Nanobody swaps against a Vibrio lipoprotein component domain, trial by trial

The target is the ABC-type transport auxiliary lipoprotein component domain-containing protein from Vibrio, and the binder is a nanobody, a single antibody domain of 120 residues.
Target sequence: MPHSVDAPKLEIEFEQFNGSYTGNAELKGSWKLGEKQGEFDIEEPLAEDGYPALVTALSQGLTSLLADIQQQAN
Starting binder sequence: QVKLQQSGGGLVQPGGSLRLSCAASESLSVLYMYGWYRQAPGNQRELVATIDSGGYTLYADSVKGRFTISRDNAKNTVYLQMNNLEPGDTAVYYCNLIVYSLGGPPVDYWGQGTQVTVSS

Predicted complex (target, then binder):
Amino acid sequence: MPHSVDAPKLEIEFEQFNGSYTGNAELKGSWKLGEKQGEFDIEEPLAEDGYPALVTALSQGLTSLLADIQQQAN
Amino acid sequence: QVKLQQSGGGLVQPGGSLRLSCAASESLSVLYMYGWYRQAPGNQRELVATIDSGGYTLYADSVKGRFTISRDNAKNTVYLQMNNLEPGDTAVYYCNLIVYSLGGPPVDYWGQGTQVTVSS
Repeated sequence: MPHSVDAPKLEIEFEQFNGSYTGNAELKGSWKLGEKQGEFDIEEPLAEDGYPALVTALSQGLTSLLADIQQQAN
Repeated sequence: QVKLQQSGGGLVQPGGSLRLSCAASESLSVLYMYGWYRQAPGNQRELVATIDSGGYTLYADSVKGRFTISRDNAKNTVYLQMNNLEPGDTAVYYCNLIVYSLGGPPVDYWGQGTQVTVSS
């Protein structure tokens, strides 16, 4: 499909992408989308103990991050 | 539209090694997370290891120190190096890819599965 596609590239640099001793997933870093940029510091609570819940919370955090970036890019 | 093609399973004795491969049909330029899952007969599927687009890795406690997830960007391929295999590692292993995009929900893709059997 031919388009004049000039969608800006999203660049994300993570400072933190891990679980904390306080029981949260931590996503911290910076993003750049075209001429816009920002920082993020997101904590997502784990639904239960264990590695699968941490990965779920990190995935939830990524979804929230993208929603926040989309909001700021509008 | 991303397709995941797995390879590398088989039969191995305890203490042996295998490397699983999962090749994506497209080059990825978005935020993503690869995962390896496994399911043994009679058990629920469990998450084994993940690697994201920035190279950050996480491992289940049961495999930490024995398994290594890695990615070759030039080949659009994720690997699971499995060392010091135990009978409890016997399972069908599945490659998972989650792609995150602005303006839409995450999209999951799954490989076809490959059998790993650890038996003396």
Every structure and every binding effect described here was computed, not measured. Residues are counted one by one along each chain, not by an antibody numbering scheme.

Trial 1 was the swap Y59Q, in CDR2 of the binder. Y59 sat at the edge of the interface, in only slight contact with the target's Y51. The predicted affinity conferred by Y59Q equaled that of the working design, which stayed as it was. Q59 kept the same slight contact, while a hydrogen bond from the backbone of the binder's G103 to the target's Q70 disappeared from the model. A position with so little contact probably has little to lose when its ring is replaced by a polar chain.

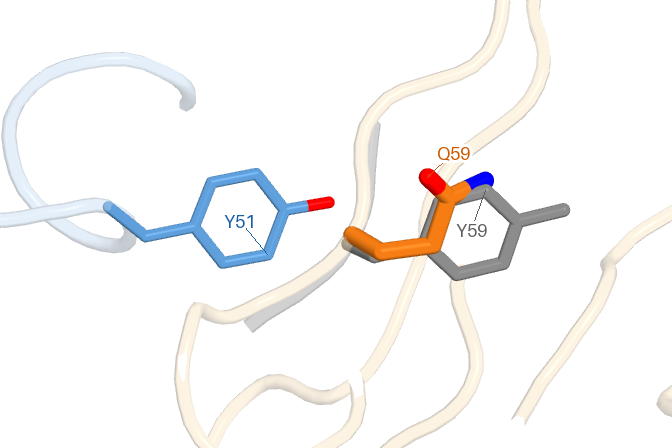
Close-up of Y59Q beside the target's Y51, with the old side chain in gray, the new one in orange and the target's residues in blue. Throughout, dashed lines are the polar contacts of just the one model drawn; the text follows the consensus of the predictions, so the two can differ.

Trial 2 joined two CDR2 swaps, T50I + L58M. T50 and L58 each made a backbone hydrogen bond to the target's Y51; the T50 side chain also lay against V55, and that of L58 against Y51. With both swaps applied, contact with the target was predicted to persist at about the same strength, so the working design did not change. I50 made only light contact with the target's F17, V55 and L58, while M58 reached Y51 and L54. Neither backbone hydrogen bond remained, and the wider nonpolar contact may have made up for them.

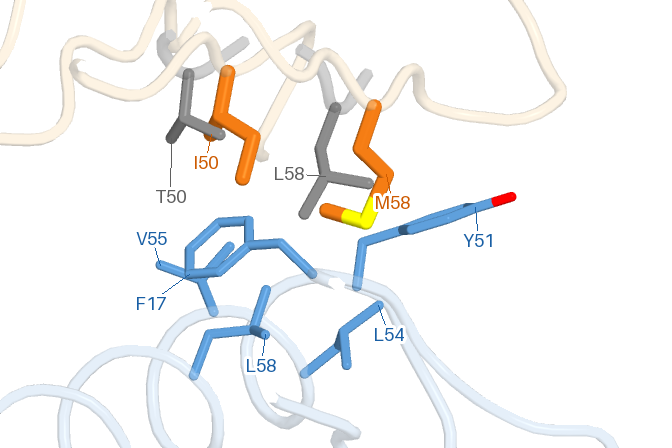
Close-up of T50I + L58M, with the target's F17, Y51, L54, V55 and L58.

Trial 3 was Y56F + Y100I + L102Y, one swap in CDR2 and two in CDR3. Y56 lay against the target's F17. Y100 hydrogen-bonded to S59 and touched L62 and L66, and L102 sat among L10, L33, L66, I69 and Q70. The predicted consequence for complex formation was a large loss, and the swaps were dropped. The model could not place this variant reliably, so there are no new contacts to read. Y100I removed both a ring and a hydroxyl, and L102Y put a bulkier, more polar side chain among leucines; either could have done the harm, and the trial cannot separate them.

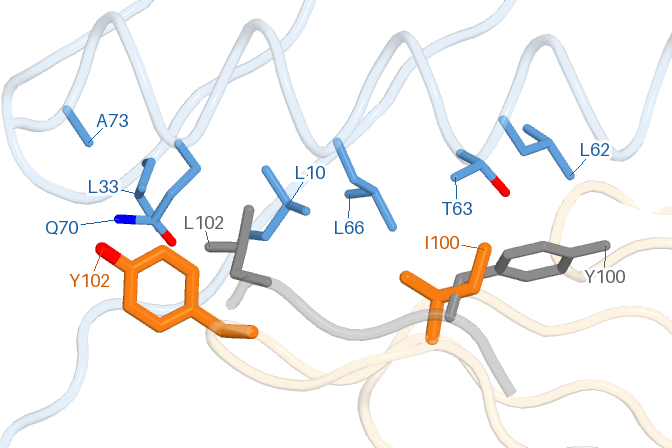
Close-up of Y100I and L102Y laid onto the earlier design's pose, near the target's L10, L33, L62, L66 and Q70.

Trial 4 was Y56N + L58I + G103D. In the working design Y56 touched the target's F17, L58 held Y51 by side chain and backbone, and G103 made its backbone hydrogen bond to Q70. The affinity predicted for this trio equaled that of the working design, which was kept. N56 still touched F17, and I58 met Y51 and L54. D103 had no lasting contact with the target, though the binder's V30 now reached L10. Gains and losses seem to have balanced, but the contacts do not show how much each swap contributed.

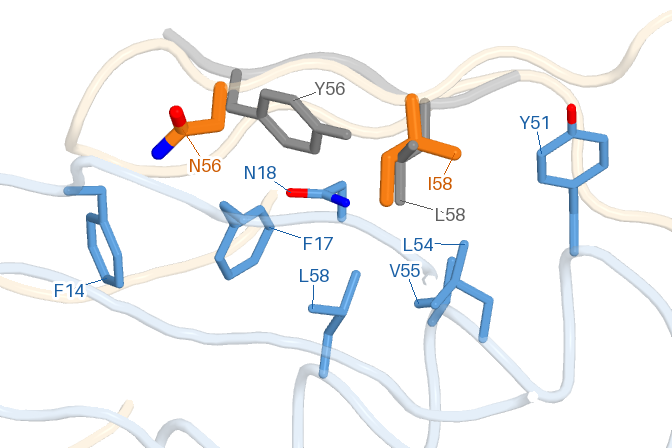
Close-up of Y56N and L58I, with the target's F14, F17, Y51, L54 and V55.

Trial 5 was M33I + L102F, in CDR1 and CDR3. M33 lay against the target's F17, and L102 filled the space among L10, L33, L66, I69 and Q70. With this pair applied, contact with the target was predicted to weaken severely, and the working design stayed. No reliable pose came out of the model. One possible reason is that a phenylalanine is too bulky for the space that held L102, but M33I changed at the same time and may share the blame.

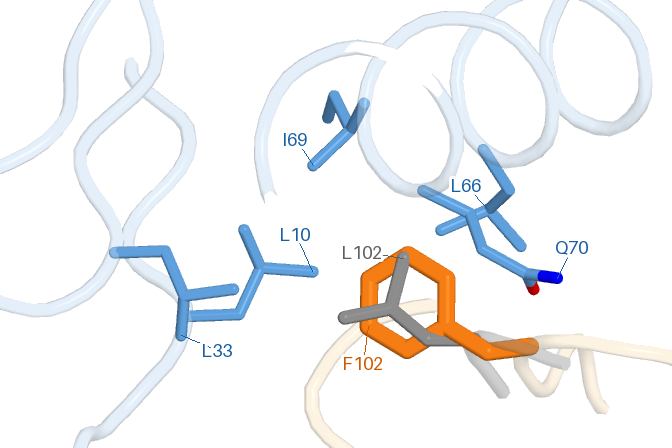
Close-up of L102F, with the target's L10, L33, L66, I69 and Q70.

Trial 6 was Y56F alone. Y56, in CDR2, touched the target's F17. The predicted consequence for complex formation was no real difference, and the swap was not carried forward. F56 touched F14 as well as F17. The tyrosine's hydroxyl had no recorded hydrogen bond to the target, which may be why its removal cost nothing.

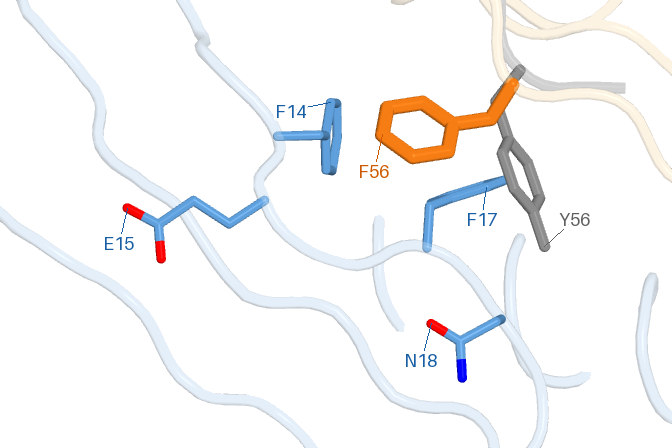
Close-up of Y56F, with the target's F14, E15, F17 and N18.

Trial 7 was L58I alone. L58, also in CDR2, touched the target's Y51 and hydrogen-bonded to it through its backbone. The predicted affinity conferred by L58I exceeded that of the working design, so I58 was carried forward. The backbone hydrogen bond was gone, but I58 touched L54 and V55 in addition to Y51. The broader nonpolar contact probably outweighed the lost bond.

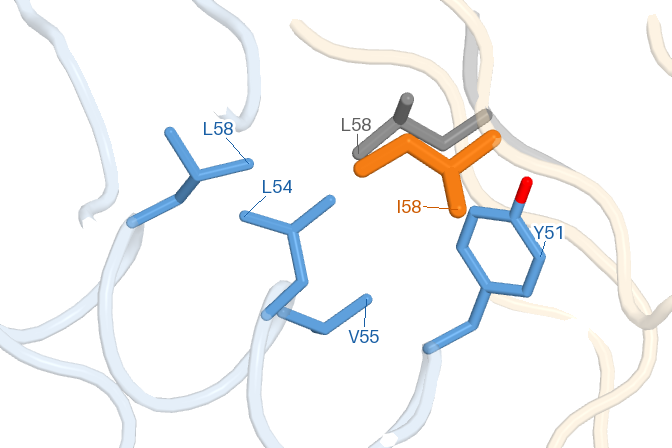
Close-up of L58I, with the target's Y51, L54, V55 and L58.

Trial 8, built on I58, was D52N + G54A + Y56F, all in CDR2. D52 and Y56 both touched the target's F17, while G54 had no lasting contact. With the three swaps applied, contact with the target was predicted to strengthen, and all three were carried forward. N52 stayed on F17, A54 made slight contact with F14, and F56 touched F14, Q16 and F17. The binder's M33 also gained V55 and S59. Removing a negative charge beside a phenylalanine may have helped, but the three were never separated here; Y56F alone had made no real difference in the earlier background.

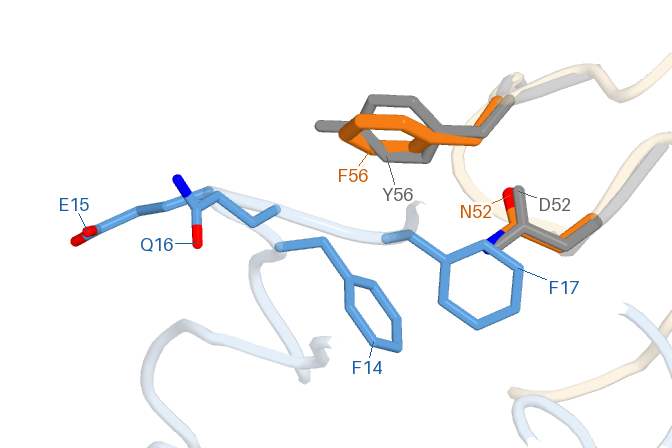
Close-up of D52N and Y56F, with the target's F14, E15, Q16 and F17.

Trial 9 was M33L + Y100H. M33 now touched the target's F17, V55 and S59, and Y100 hydrogen-bonded to S59 and lay against L62. The predicted consequence for complex formation was a large loss, and the working design stayed. The model gave no trustworthy pose. Histidine is smaller than tyrosine and lacks its hydroxyl, which may matter at position 100, though M33L cannot be ruled out as a cause.

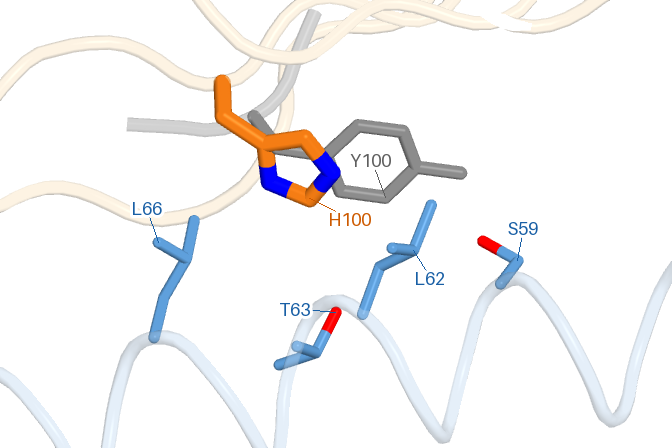
Close-up of Y100H laid onto the earlier design's pose, with the target's S59, L62, T63 and L66.

Trial 10 was S101Y, in CDR3. S101 only grazed the target's L66. The predicted affinity conferred by S101Y equaled that of the working design, which was kept. Y101 still only grazed L66, and its neighbor L102 lost its contact with L10. The large ring apparently found no new surface to use.

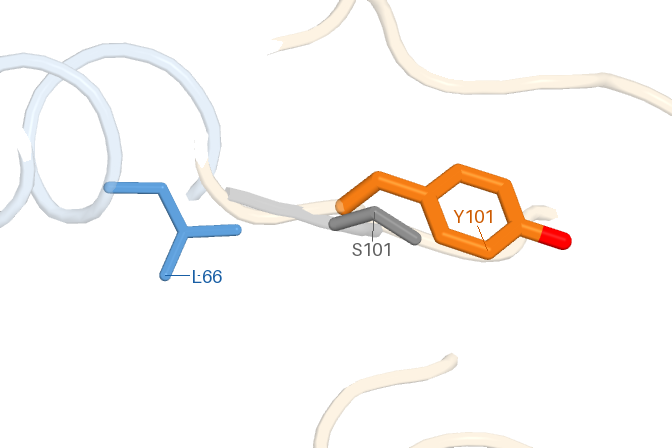
Close-up of S101Y beside the target's L66.

Trial 11 was L31I + I98L + Y100N, one swap in CDR1 and two in CDR3. L31 lay among the target's I12, F14, L62 and L66; I98 made slight contact with S59; Y100 hydrogen-bonded to S59 and touched L62. With the three applied, contact with the target was predicted to weaken severely, and none was kept. Again no pose could be trusted. Y100N took away an aromatic ring, the most drastic chemical change of the three, but the trial does not isolate it.

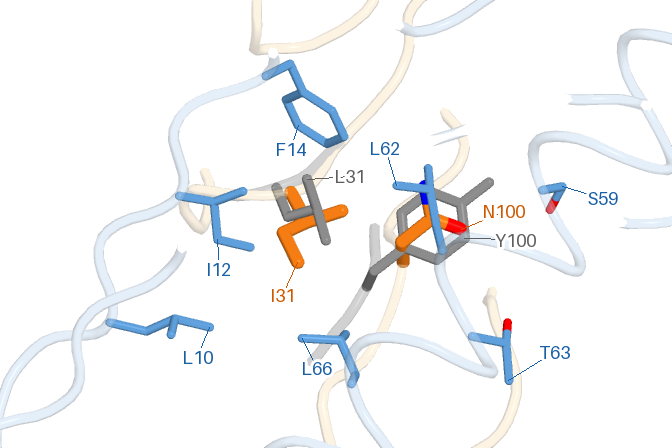
Close-up of L31I and Y100N laid onto the earlier design's pose, near the target's I12, F14, S59, L62 and L66.

Trial 12 was G104S, in CDR3. G104 had no lasting contact with the target. The predicted consequence for complex formation was no real difference, and the working design stayed. S104 had no lasting contact either, which fits the result.

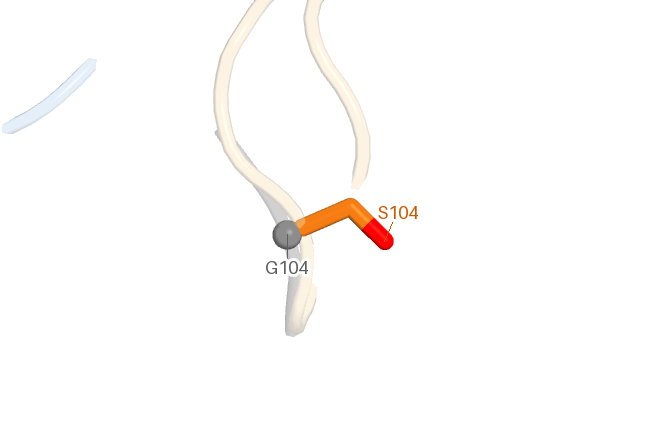
Close-up of G104S, where no target residue is close enough to be drawn.

Trial 13 was A54G + I58L, which restored the starting residues at two CDR2 positions. A54 made slight contact with the target's F14, and I58 touched Y51, L54 and V55. The affinity predicted for this pair equaled that of the working design, which was kept. G54 still grazed F14. L58 regained its backbone hydrogen bond to Y51 but lost L54 and V55; F56 gained E15, and D61 let go of Y51. These changes may have offset one another, so the advantage of isoleucine at 58 seems to depend on its surroundings.

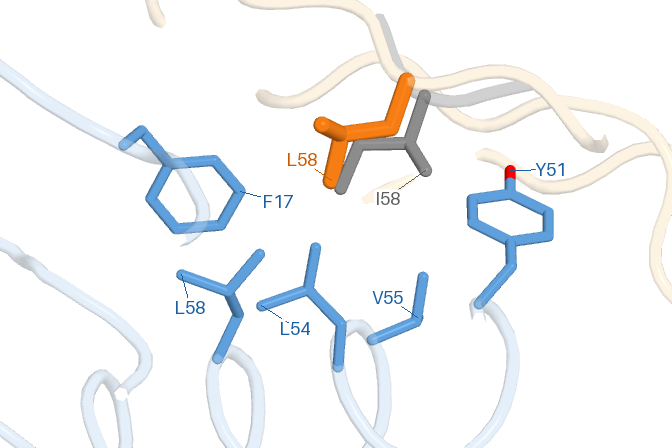
Close-up of I58L, with the target's F17, Y51, L54, V55 and L58.

Trial 14 was L31F + Y100I. L31 touched the target's I12, F14, L62 and L66, and Y100 held S59 by a hydrogen bond while touching L62. With both applied, contact with the target was predicted to weaken severely, and the pair was dropped. The model offered no dependable pose. Isoleucine cannot make the side-chain hydrogen bond that Y100 made, and phenylalanine may be too large for the space around L31; the two effects cannot be told apart.

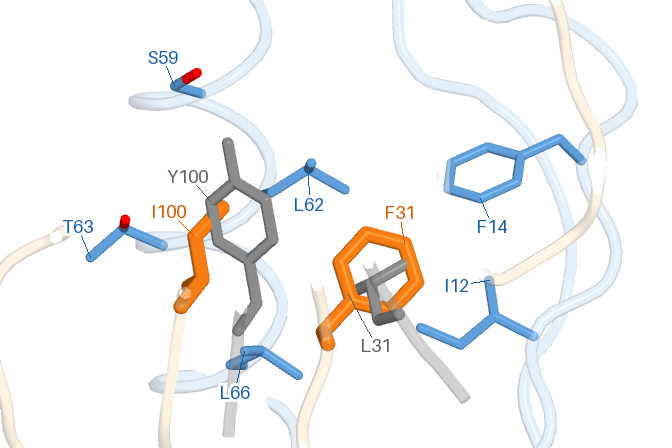
Close-up of L31F and Y100I, with the target's I12, F14, S59, L62 and L66.

Trial 15 was Y34M, in CDR1. Y34 had no lasting contact with the target. The predicted consequence for complex formation was no real difference, and the swap was not kept. M34 made no lasting contact either, while its neighbor M33 exchanged V55 for L62. A residue away from the interface would be expected to matter little.

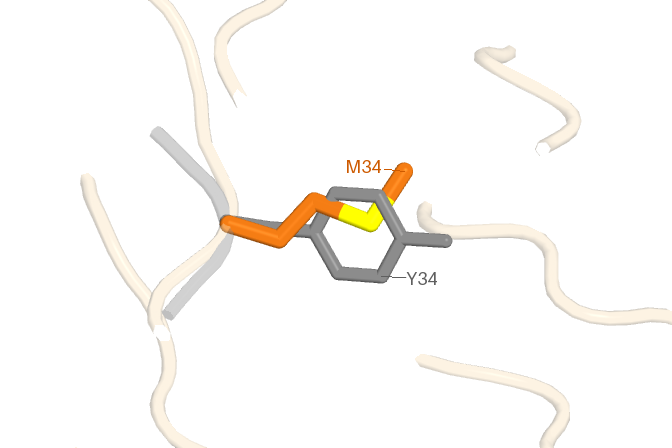
Close-up of Y34M, where no target residue is close enough to be drawn.

Trial 16 was L102R alone. L102, in CDR3, sat among the target's L10, L33, L66, I69 and Q70. The predicted affinity conferred by L102R trailed that of the working design by a wide margin, and L102 stayed. No reliable pose was found. The likely reason is that a positive charge is poorly suited to a mostly nonpolar site.

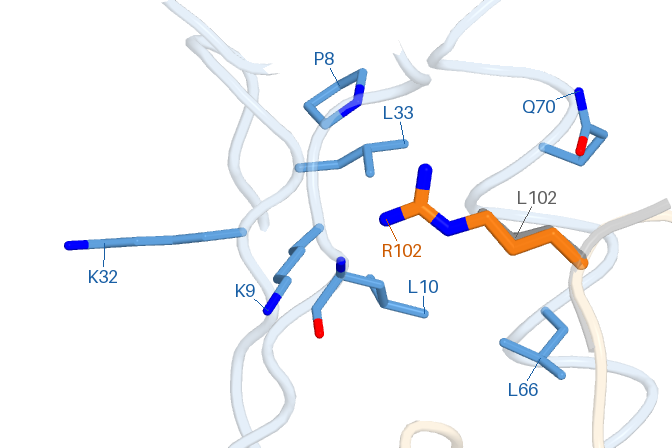
Close-up of L102R laid onto the earlier design's pose, near the target's L10, L33, L66 and Q70.

Trial 17 was T50V + N52I, both in CDR2. T50 touched the target's V55, and N52 touched F17. With both applied, contact with the target was predicted to strengthen, and the pair was carried forward. V50 stayed on V55, and I52 touched F14 as well as F17, while M33 lost F17. Replacing two polar side chains with nonpolar ones probably suits these nonpolar neighbors, though the share of each swap is unknown.

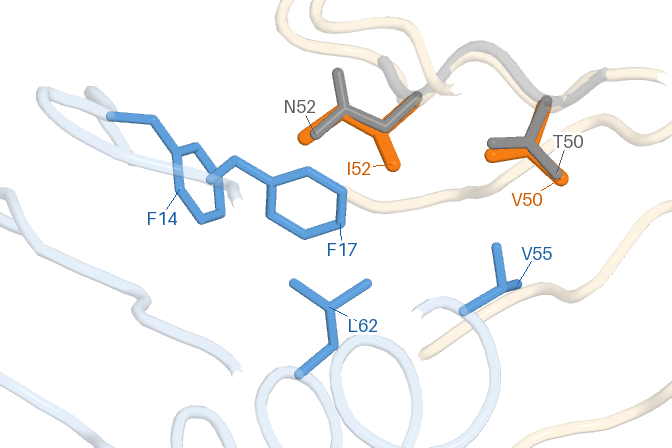
Close-up of T50V + N52I, with the target's F14, F17, V55 and L62.

The best design overall was therefore the one from trial 17. It differs from the start by T50V, D52I, G54A, Y56F and L58I, all in CDR2, and its predicted affinity is far better than the starting design's.
Final binder sequence: QVKLQQSGGGLVQPGGSLRLSCAASESLSVLYMYGWYRQAPGNQRELVAVIISAGFTIYADSVKGRFTISRDNAKNTVYLQMNNLEPGDTAVYYCNLIVYSLGGPPVDYWGQGTQVTVSS

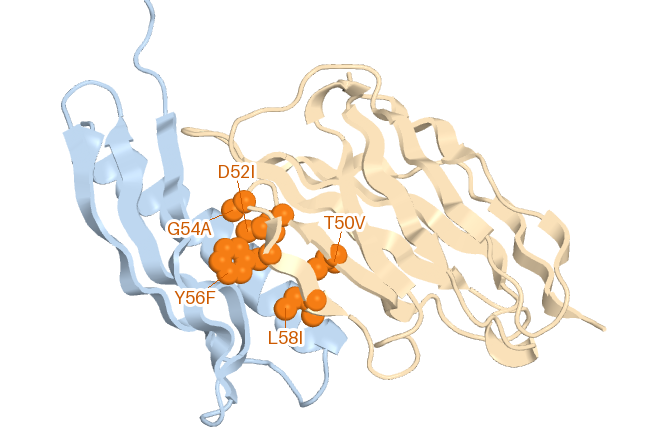
The whole final complex, with the target in pale blue, the binder in pale orange and the side chains that differ from the start as orange spheres.

What does this target want from a binder? The predictions favor a mostly nonpolar surface with one well-placed polar contact. In CDR3, keep leucine at 102, among the target's L10, L33, L66 and I69. Arginine alone was predicted to be very harmful there, and the trials containing phenylalanine or tyrosine also fared far worse, though other swaps came with them. Keep tyrosine at 100, where it combines a ring against L62 with a hydrogen bond to S59. Isoleucine, histidine and asparagine all appeared in heavily losing trials, but never alone, so the case is strong rather than proven. The same caution applies to L31 and M33 in CDR1, which are best left as they are.

CDR2 is where the predictions reward change. Small or medium nonpolar side chains suit positions 50, 52 and 58, facing the target's V55, F14 and F17, and Y51 and L54. Valine at 50 and isoleucine at 52 were tested only together, and isoleucine at 58 helped alone but was not always needed. Phenylalanine at 56 is well tolerated beside F14 and F17, and alanine at 54 is acceptable, with no proven benefit of its own. Avoid putting charge into the leucine-rich site around 102, and expect little from swaps at 59, 101, 104 or 34, where the side chains have slight contact with the target or none.